# A helical minibinder against 6-carboxy-5,6,7,8-tetrahydropterin synthase

The target is the bacterial enzyme 6-carboxy-5,6,7,8-tetrahydropterin synthase. Its site is mostly loops and strands, mixing aromatic and aliphatic side chains with a few charges, and a 72-residue binder meets it with helices 1 and 3.

Target sequence: MYEVIITQPFVAAHRLKLYDGEWEPLHGHNWKVEVRLAGKDLDRIEVLIDFLEVKKELQAFLKEIDYTYLNENLKLEGRNPSAEVVAHWLFQNMKGKIQHPVARVTKVTVWETDDCAASYAEA

Starting binder: GKDEEDEEEFRRLMRRIILALIVLQRQRDFEELRRLLDEYEEEARRLSGDKKDYVLKFLEAIREVVRRREQQ

The two are predicted to dock like this:
Amino acid sequence: MYEVIITQPFVAAHRLKLYDGEWEPLHGHNWKVEVRLAGKDLDRIEVLIDFLEVKKELQAFLKEIDYTYLNENLKLEGRNPSAEVVAHWLFQNMKGKIQHPVARVTKVTVWETDDCAASYAEA
Amino acid sequence: GKDEEDEEEFRRLMRRIILALIVLQRQRDFEELRRLLDEYEEEARRLSGDKKDYVLKFLEAIREVVRRREQQ
């Protein structure tokens, strides 16, 4: 299997509703998103999928959450805006948008800080 | 049109608020953050409809950060 990895940043603020129903303090973060795609074959120029096309599609979805307050962002449909929720949302959108004969989106990882991330994956 | 002008103002204001939040929260400069919140609230009230409500909710969440720090 070949794998392609694209990363892009976005900026957003969020807070999580905790187990007792109270909100944690709001934080702003410089987030990083990593998208992985995999496939078994290369095309006629030895490429799995064009980096620029993947990057362009990722950037389009990131525009919908970049410089937003995630808690009130309608694209997240009222879900608690954890890194897990953002990863799942990006995965579903990228999976739906990337229609490629060989490559498939396999994993999205969302770094909330330099040392904390969450992922959503499908084989 | 008016919707396009509101969208541009909304996006510009959101960028300014979030950039200020990230910098000032990291620096723990909650006094300056509190001061800027008053200015941002005034700007937000010039927006219309759902954009105004969105920004005001965001600013209230930021004010809660400042309040919690003043209690510590």

All structures and binding outcomes here are computed by a model, and none is measured. Each trial modifies the current lead, initially the starting binder, and is compared with it.

## The faces of helices 1 and 3

Trial 1 combines R15F, I22Y and A61F. Binder R15 hydrogen-bonds to and lies against target Y67, I22 rests on target G28 and H29, and A61 grazes target R15, L26 and Y69. Per the model, the trio probably impairs recognition severely. No reliable pose emerges. Three aromatic rings may crowd the interface, but none can be blamed individually.

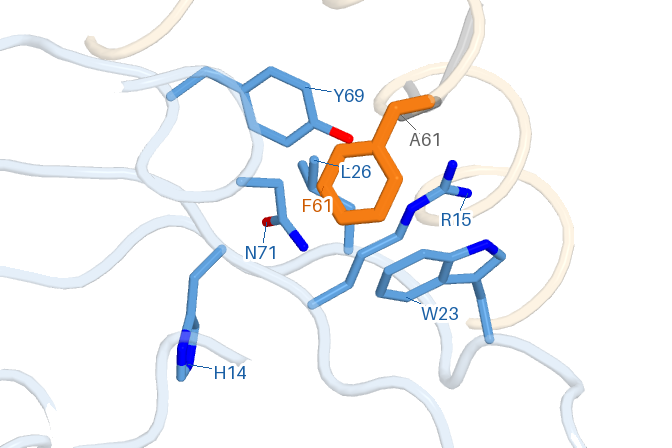
A61F, overlaid on the earlier pose near target R15, L26 and Y69, with the old side chain gray, the new one orange and target residues blue. In every panel, a dashed line is a polar contact in that particular model; only those that persist from model to model count as bonds in the text.

Trial 2 makes I22K, A61E and K57R, the last at a lysine that forms a salt bridge with target E72. Once these are introduced, the binder is predicted to be far weaker. It cannot be placed with confidence, perhaps because burying charges at the formerly nonpolar positions 22 and 61 is costly.

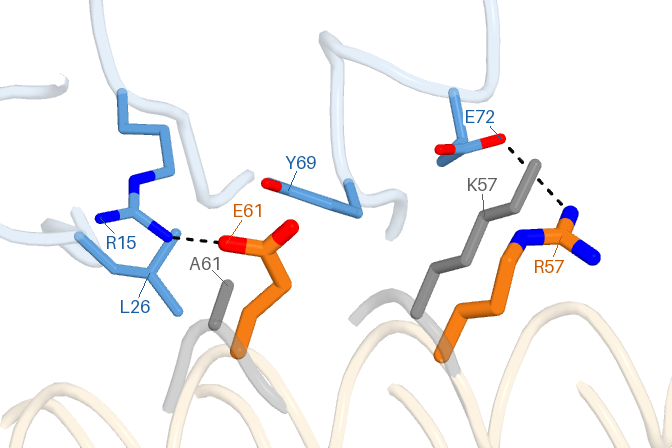
A61E and K57R with target R15, L26, Y69 and E72.

Trial 3 is I62V, trimming a helix 3 residue that just brushes target L26. This leaves a much weaker binder in the prediction. The valine actually sits more closely against L26, while binder R68 loses its hydrogen bond to the target W23 backbone. Helix 3 may have shifted, though the contacts hardly explain so large a drop.

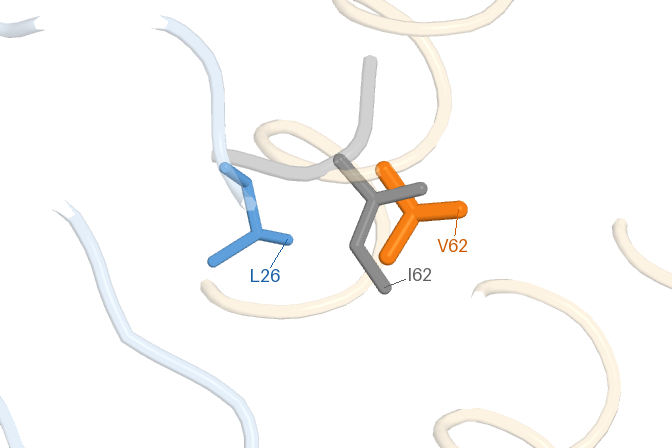
I62V beside target L26.

Trial 4, K2A, removes a charge at the start of helix 1 that has no lasting target contact. It is expected to leave affinity about intact. The alanine is equally uninvolved, and the change is not kept.

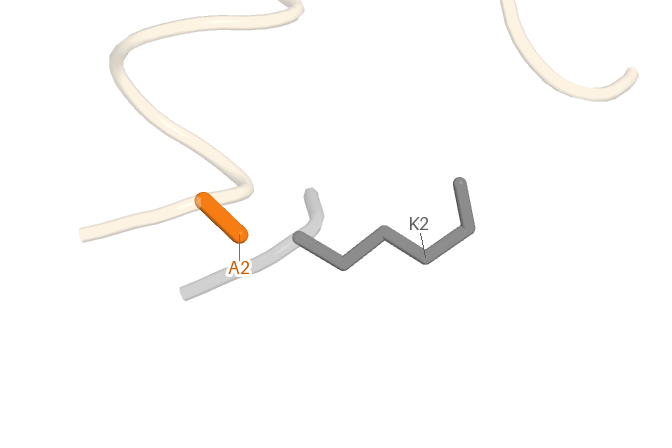
K2A, with no target residue close enough to draw.

Trial 5 brings R15W, I18F and E64Q. Binder R15 and I18 both lie on target Y67, I18 also touches T68, and binder E64 pairs with target R15. The model suggests that recognition suffers badly. It finds no dependable pose; extra bulk against Y67 and the loss of a charge pair are both plausible causes.

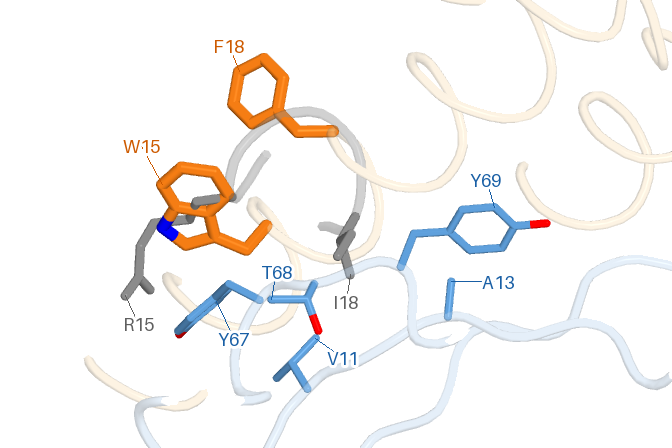
I18F and R15W with target V11, A13, Y67, T68 and Y69.

Trial 6 is I22S alone, at the contact with target G28 and H29. With serine in place, predicted binding becomes far weaker, and no convincing complex forms. Glycine has no side chain, so the binder probably has to supply the nonpolar bulk that covers this patch, and a small polar serine cannot.

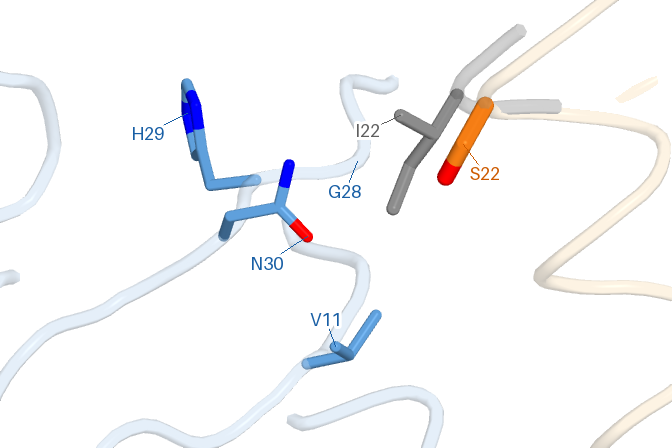
I22S with target V11, G28, H29 and N30.

Trial 7 combines K57R, F58H and E64R. Binder K57 and E64 pair with target E72 and R15, respectively, and F58 nestles among target A13, L26 and Y69. The set leaves a much poorer binder by the model's estimate. The pose is uncertain. Histidine makes a greasy contact more polar and R64 would face a like charge, so either could contribute.

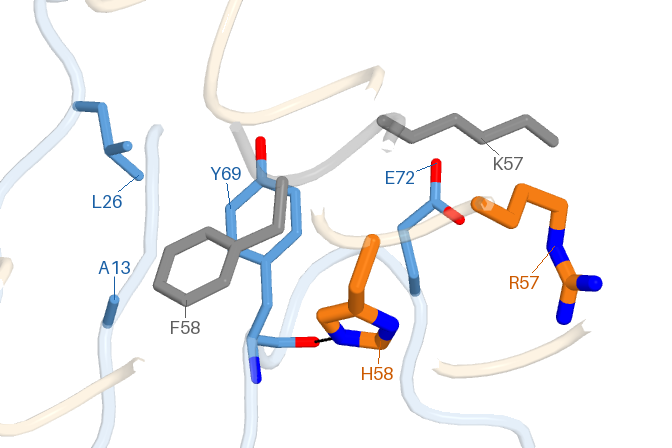
F58H and K57R with target A13, L26, Y69 and E72.

## The Y67 edge and the patch around L26

Trial 8, L19D, replaces a helix 1 leucine that leans on target Y67. It is expected to raise affinity, and the variant becomes the current lead. The aspartate keeps the packing and adds a hydrogen bond to Y67. A tyrosine offers a hydroxyl as well as a ring, and a short carboxylate probably makes better use of it than leucine can.

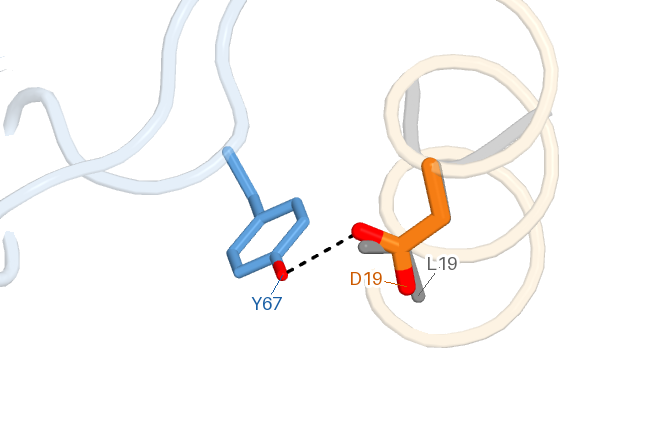
L19D beside target Y67.

Trial 9 is A61L, enlarging the alanine that skims target R15, L26 and Y69. Per the model, it probably impairs recognition. The leucine reaches Y69, but binder Y54 loses its packing on that ring, E64 its salt bridge to target R15, and V65 its contact with target P25. The larger side chain seems to prop helix 3 away from the surface.

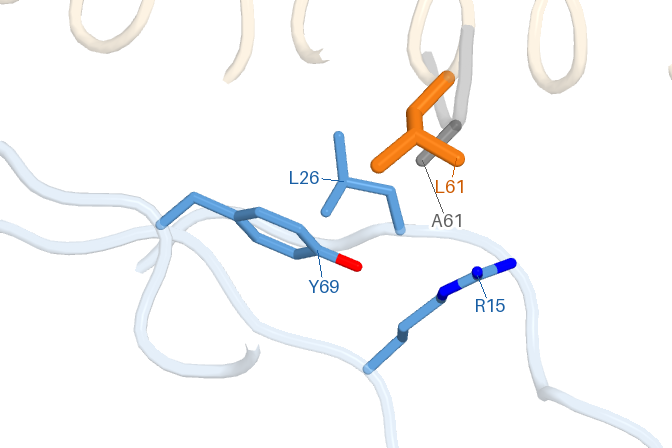
A61L with target R15, L26 and Y69.

Trial 10, G1S, alters the binder's first residue, which makes no steady contact. Once it is introduced, the modelled binding is neither tighter nor weaker. Serine finds no partner either, so the current lead keeps its glycine.

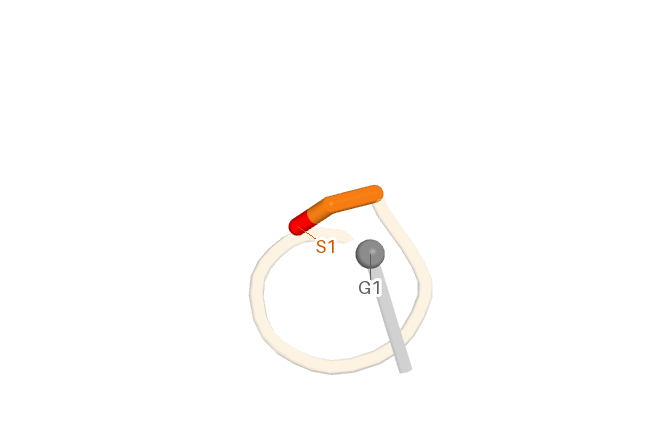
G1S, with no target residue within drawing range.

Trial 11 joins A20L and D53R, both at positions without stable target contacts, to A61L beside target Y69. Together they leave a far weaker predicted binder. L61 again meets Y69 at the expense of binder Y54. On helix 1, I18 gains target A13 and L21 gains H27, but D19 stops packing on Y67 and Q25 loses its hydrogen bond to the L26 backbone. The drop exceeds that for A61L alone, suggesting that one or both other changes disturb how the helices sit.

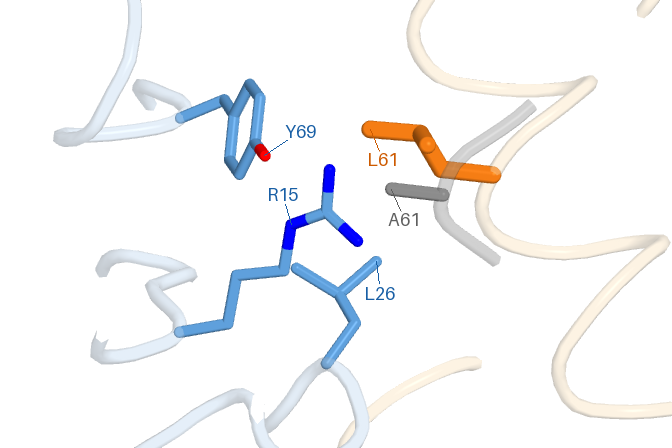
The A61L change of this trial with target R15, L26 and Y69.

Trial 12 makes E5A, E8A and I22L. The two helix 1 glutamates do not engage the target, while I22 covers target G28 and H29. These changes are expected to raise affinity, and all three pass into the current lead. L22 covers the same patch, and binder A61 and I62 now settle against target R15 and L26, respectively. Leucine's shape may let the binder seat more closely, and alanine favors helix formation, but their shares cannot be separated.

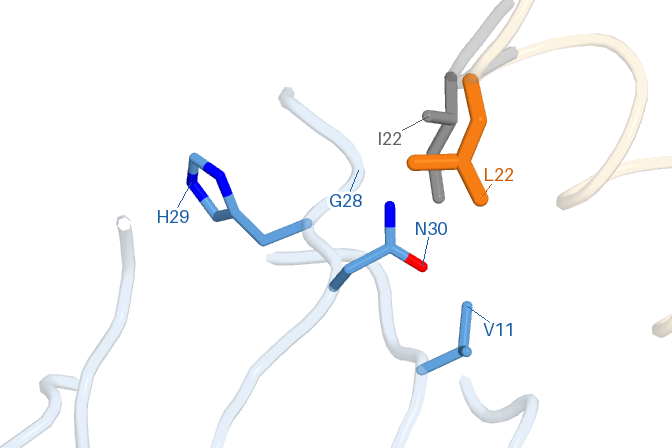
I22L with target V11, G28, H29 and N30.

## Helix 3 and the margins of the site

Trial 13 combines K57H, L59I and I62V. Binder K57 pairs with target E72, L59 has no regular partner, and I62 lies on target L26. The model indicates that recognition is probably impaired. H57 hydrogen-bonds to E72 in place of the salt bridge, V62 keeps L26, and A61 comes off target R15. A mostly neutral histidine may serve glutamate less well than lysine does, though I62V is also suspect after trial 3.

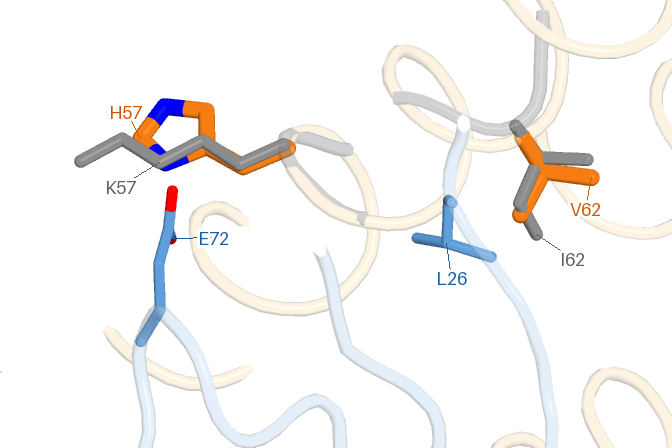
K57H and I62V with target L26 and E72.

Trial 14, D3E, lengthens an acidic residue early in helix 1 that is free of the target. With glutamate there, predicted binding stays about the same. The charge is conserved and no contact appears, and the change is not carried forward.

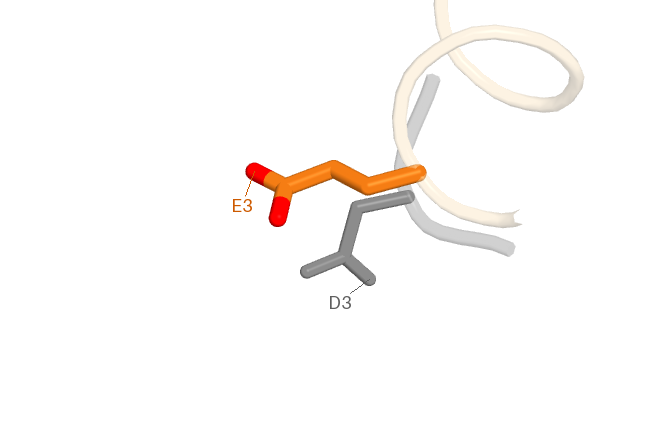
D3E, with no target residue near enough to show.

Trial 15 is F58Y, adding a hydroxyl to the ring that sits among target A13, L26 and Y69. It leaves a much weaker binder in the calculation. The tyrosine keeps those neighbors, while binder D19 loses its packing on target Y67. The contacts say little about the size of the loss; the likely cost is burying a hydroxyl without a hydrogen-bond partner.

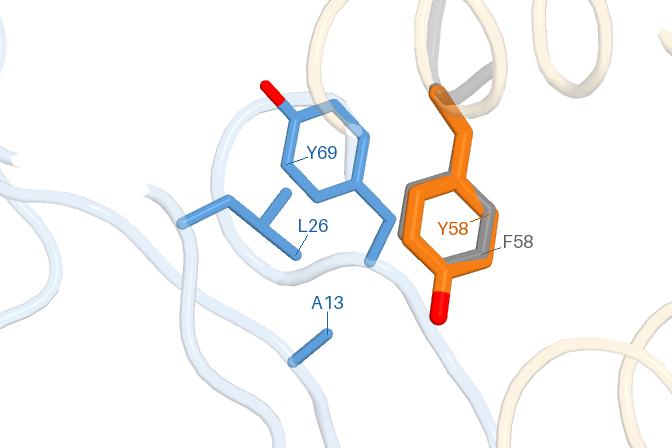
F58Y among target A13, L26 and Y69.

Trial 16 introduces F10Y, Y54R and I62V. Binder F10 is outside the interface and I62 touches target L26, while Y54 lies against target Y69 and E72 and hydrogen-bonds to the Y69 backbone. The combination is expected to lower affinity. R54 only grazes E72, and V62 scarcely reaches L26. Binder L21 picks up target H27, but the D19 and A61 packing and the Q25 hydrogen bond go. Opposite charge evidently does not guarantee a salt bridge, and losing the tyrosine may account for part of the decline.

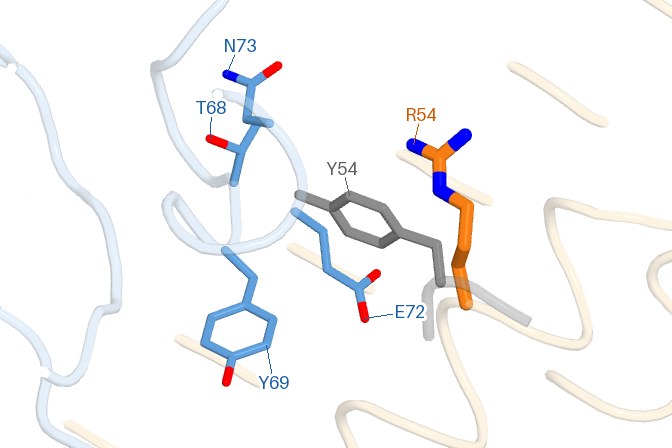
Y54R with target T68, Y69, E72 and N73.

Trial 17 makes I18L, L21V and R68T. Binder I18 touches target Y67 and T68, L21 rests on L26, and R68 lies along P25 while bonding to the W23 backbone. Per the model, these probably impair recognition. L18 extends onto target V11, A12 and A13, but V21 barely reaches the surface, T68 of the binder lets go, and D19 and A61 lose packing. The shortened side chains plausibly give up more than L18 gains.

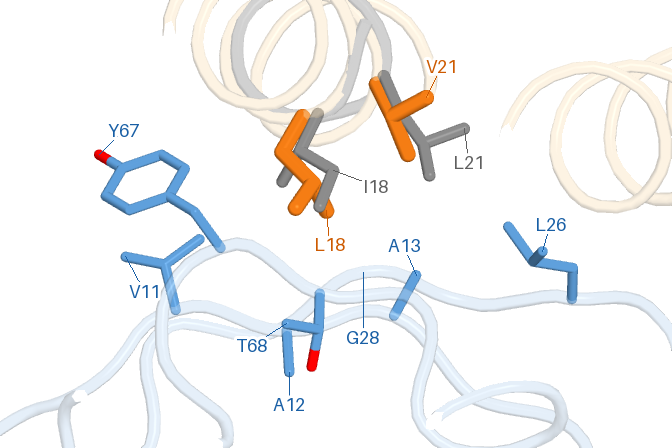
I18L and L21V with target V11, A12, A13, L26, G28, Y67 and T68.

Trial 18, E43M, falls on helix 2, at a glutamate with no persistent target contact. Once it is made, the binder is predicted to be neither tighter nor weaker. Methionine also stays clear of the target, and the current lead is unchanged.

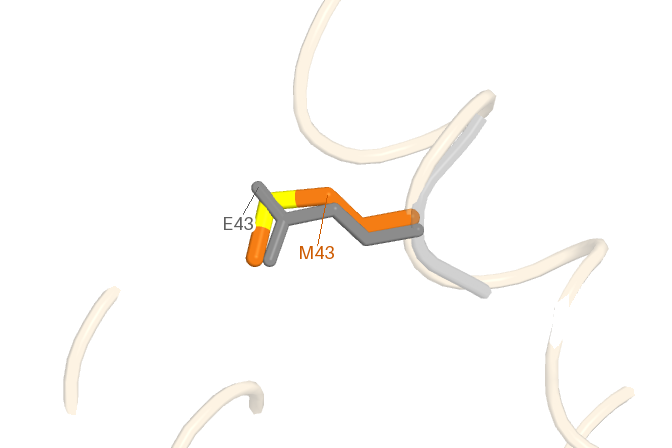
E43M, with no target residue close enough to appear.

Trial 19 combines R15F, D19F and Y54T. Binder R15 now only packs against target Y67, D19 also hydrogen-bonds to it, and Y54 holds target Y69 and E72. The result is a far weaker predicted binder with no trustworthy pose. Removing polar anchors from both helices at once may be too much, though the changes are not isolated.

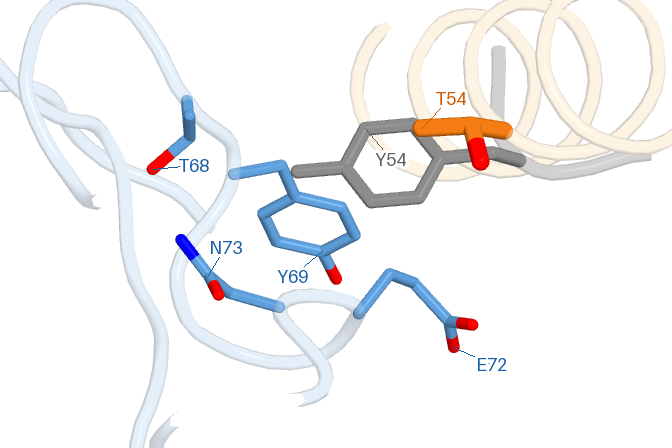
Y54T with target T68, Y69, E72 and N73.

## The interface as a whole

The best design is the one from trial 12, carrying E5A, E8A, L19D and I22L. Its modelled interface is confident, and it is predicted to bind better than the start.

Final binder: GKDEADEAEFRRLMRRIIDALLVLQRQRDFEELRRLLDEYEEEARRLSGDKKDYVLKFLEAIREVVRRREQQ

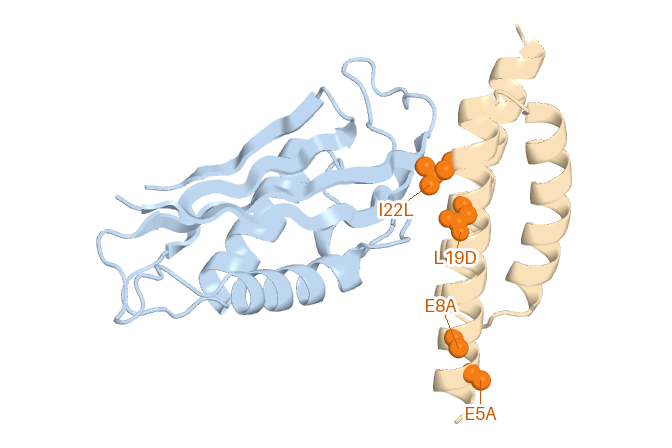
The final complex, target pale blue and binder pale orange, with side chains that differ from the start as orange spheres.

The predictions favor a close-fitting nonpolar center. Binder position 22 wants a leucine or isoleucine over target G28 and H29, and position 58 a phenylalanine among target A13, L26 and Y69. Position 61 does best small, and isoleucine is preferred to valine at 62. Binder M14 and I18 cover target T68, while L21 and V65 add to the packing around L26.

Around that center, the model favors well-placed polar groups, most clearly an aspartate at binder position 19 for target Y67. The best design also keeps Q25, Y54 and R68 bonded to the target backbone at L26, Y69 and W23, respectively, and K57 paired with target E72, although these are never changed singly. The things to avoid are serine at 22, a hydroxyl on the ring at 58, extra bulk at 61 and, more tentatively, several new aromatics or charges in the interface at once. Single changes away from the site, at binder positions 1, 2, 3 and 43, make little predicted difference.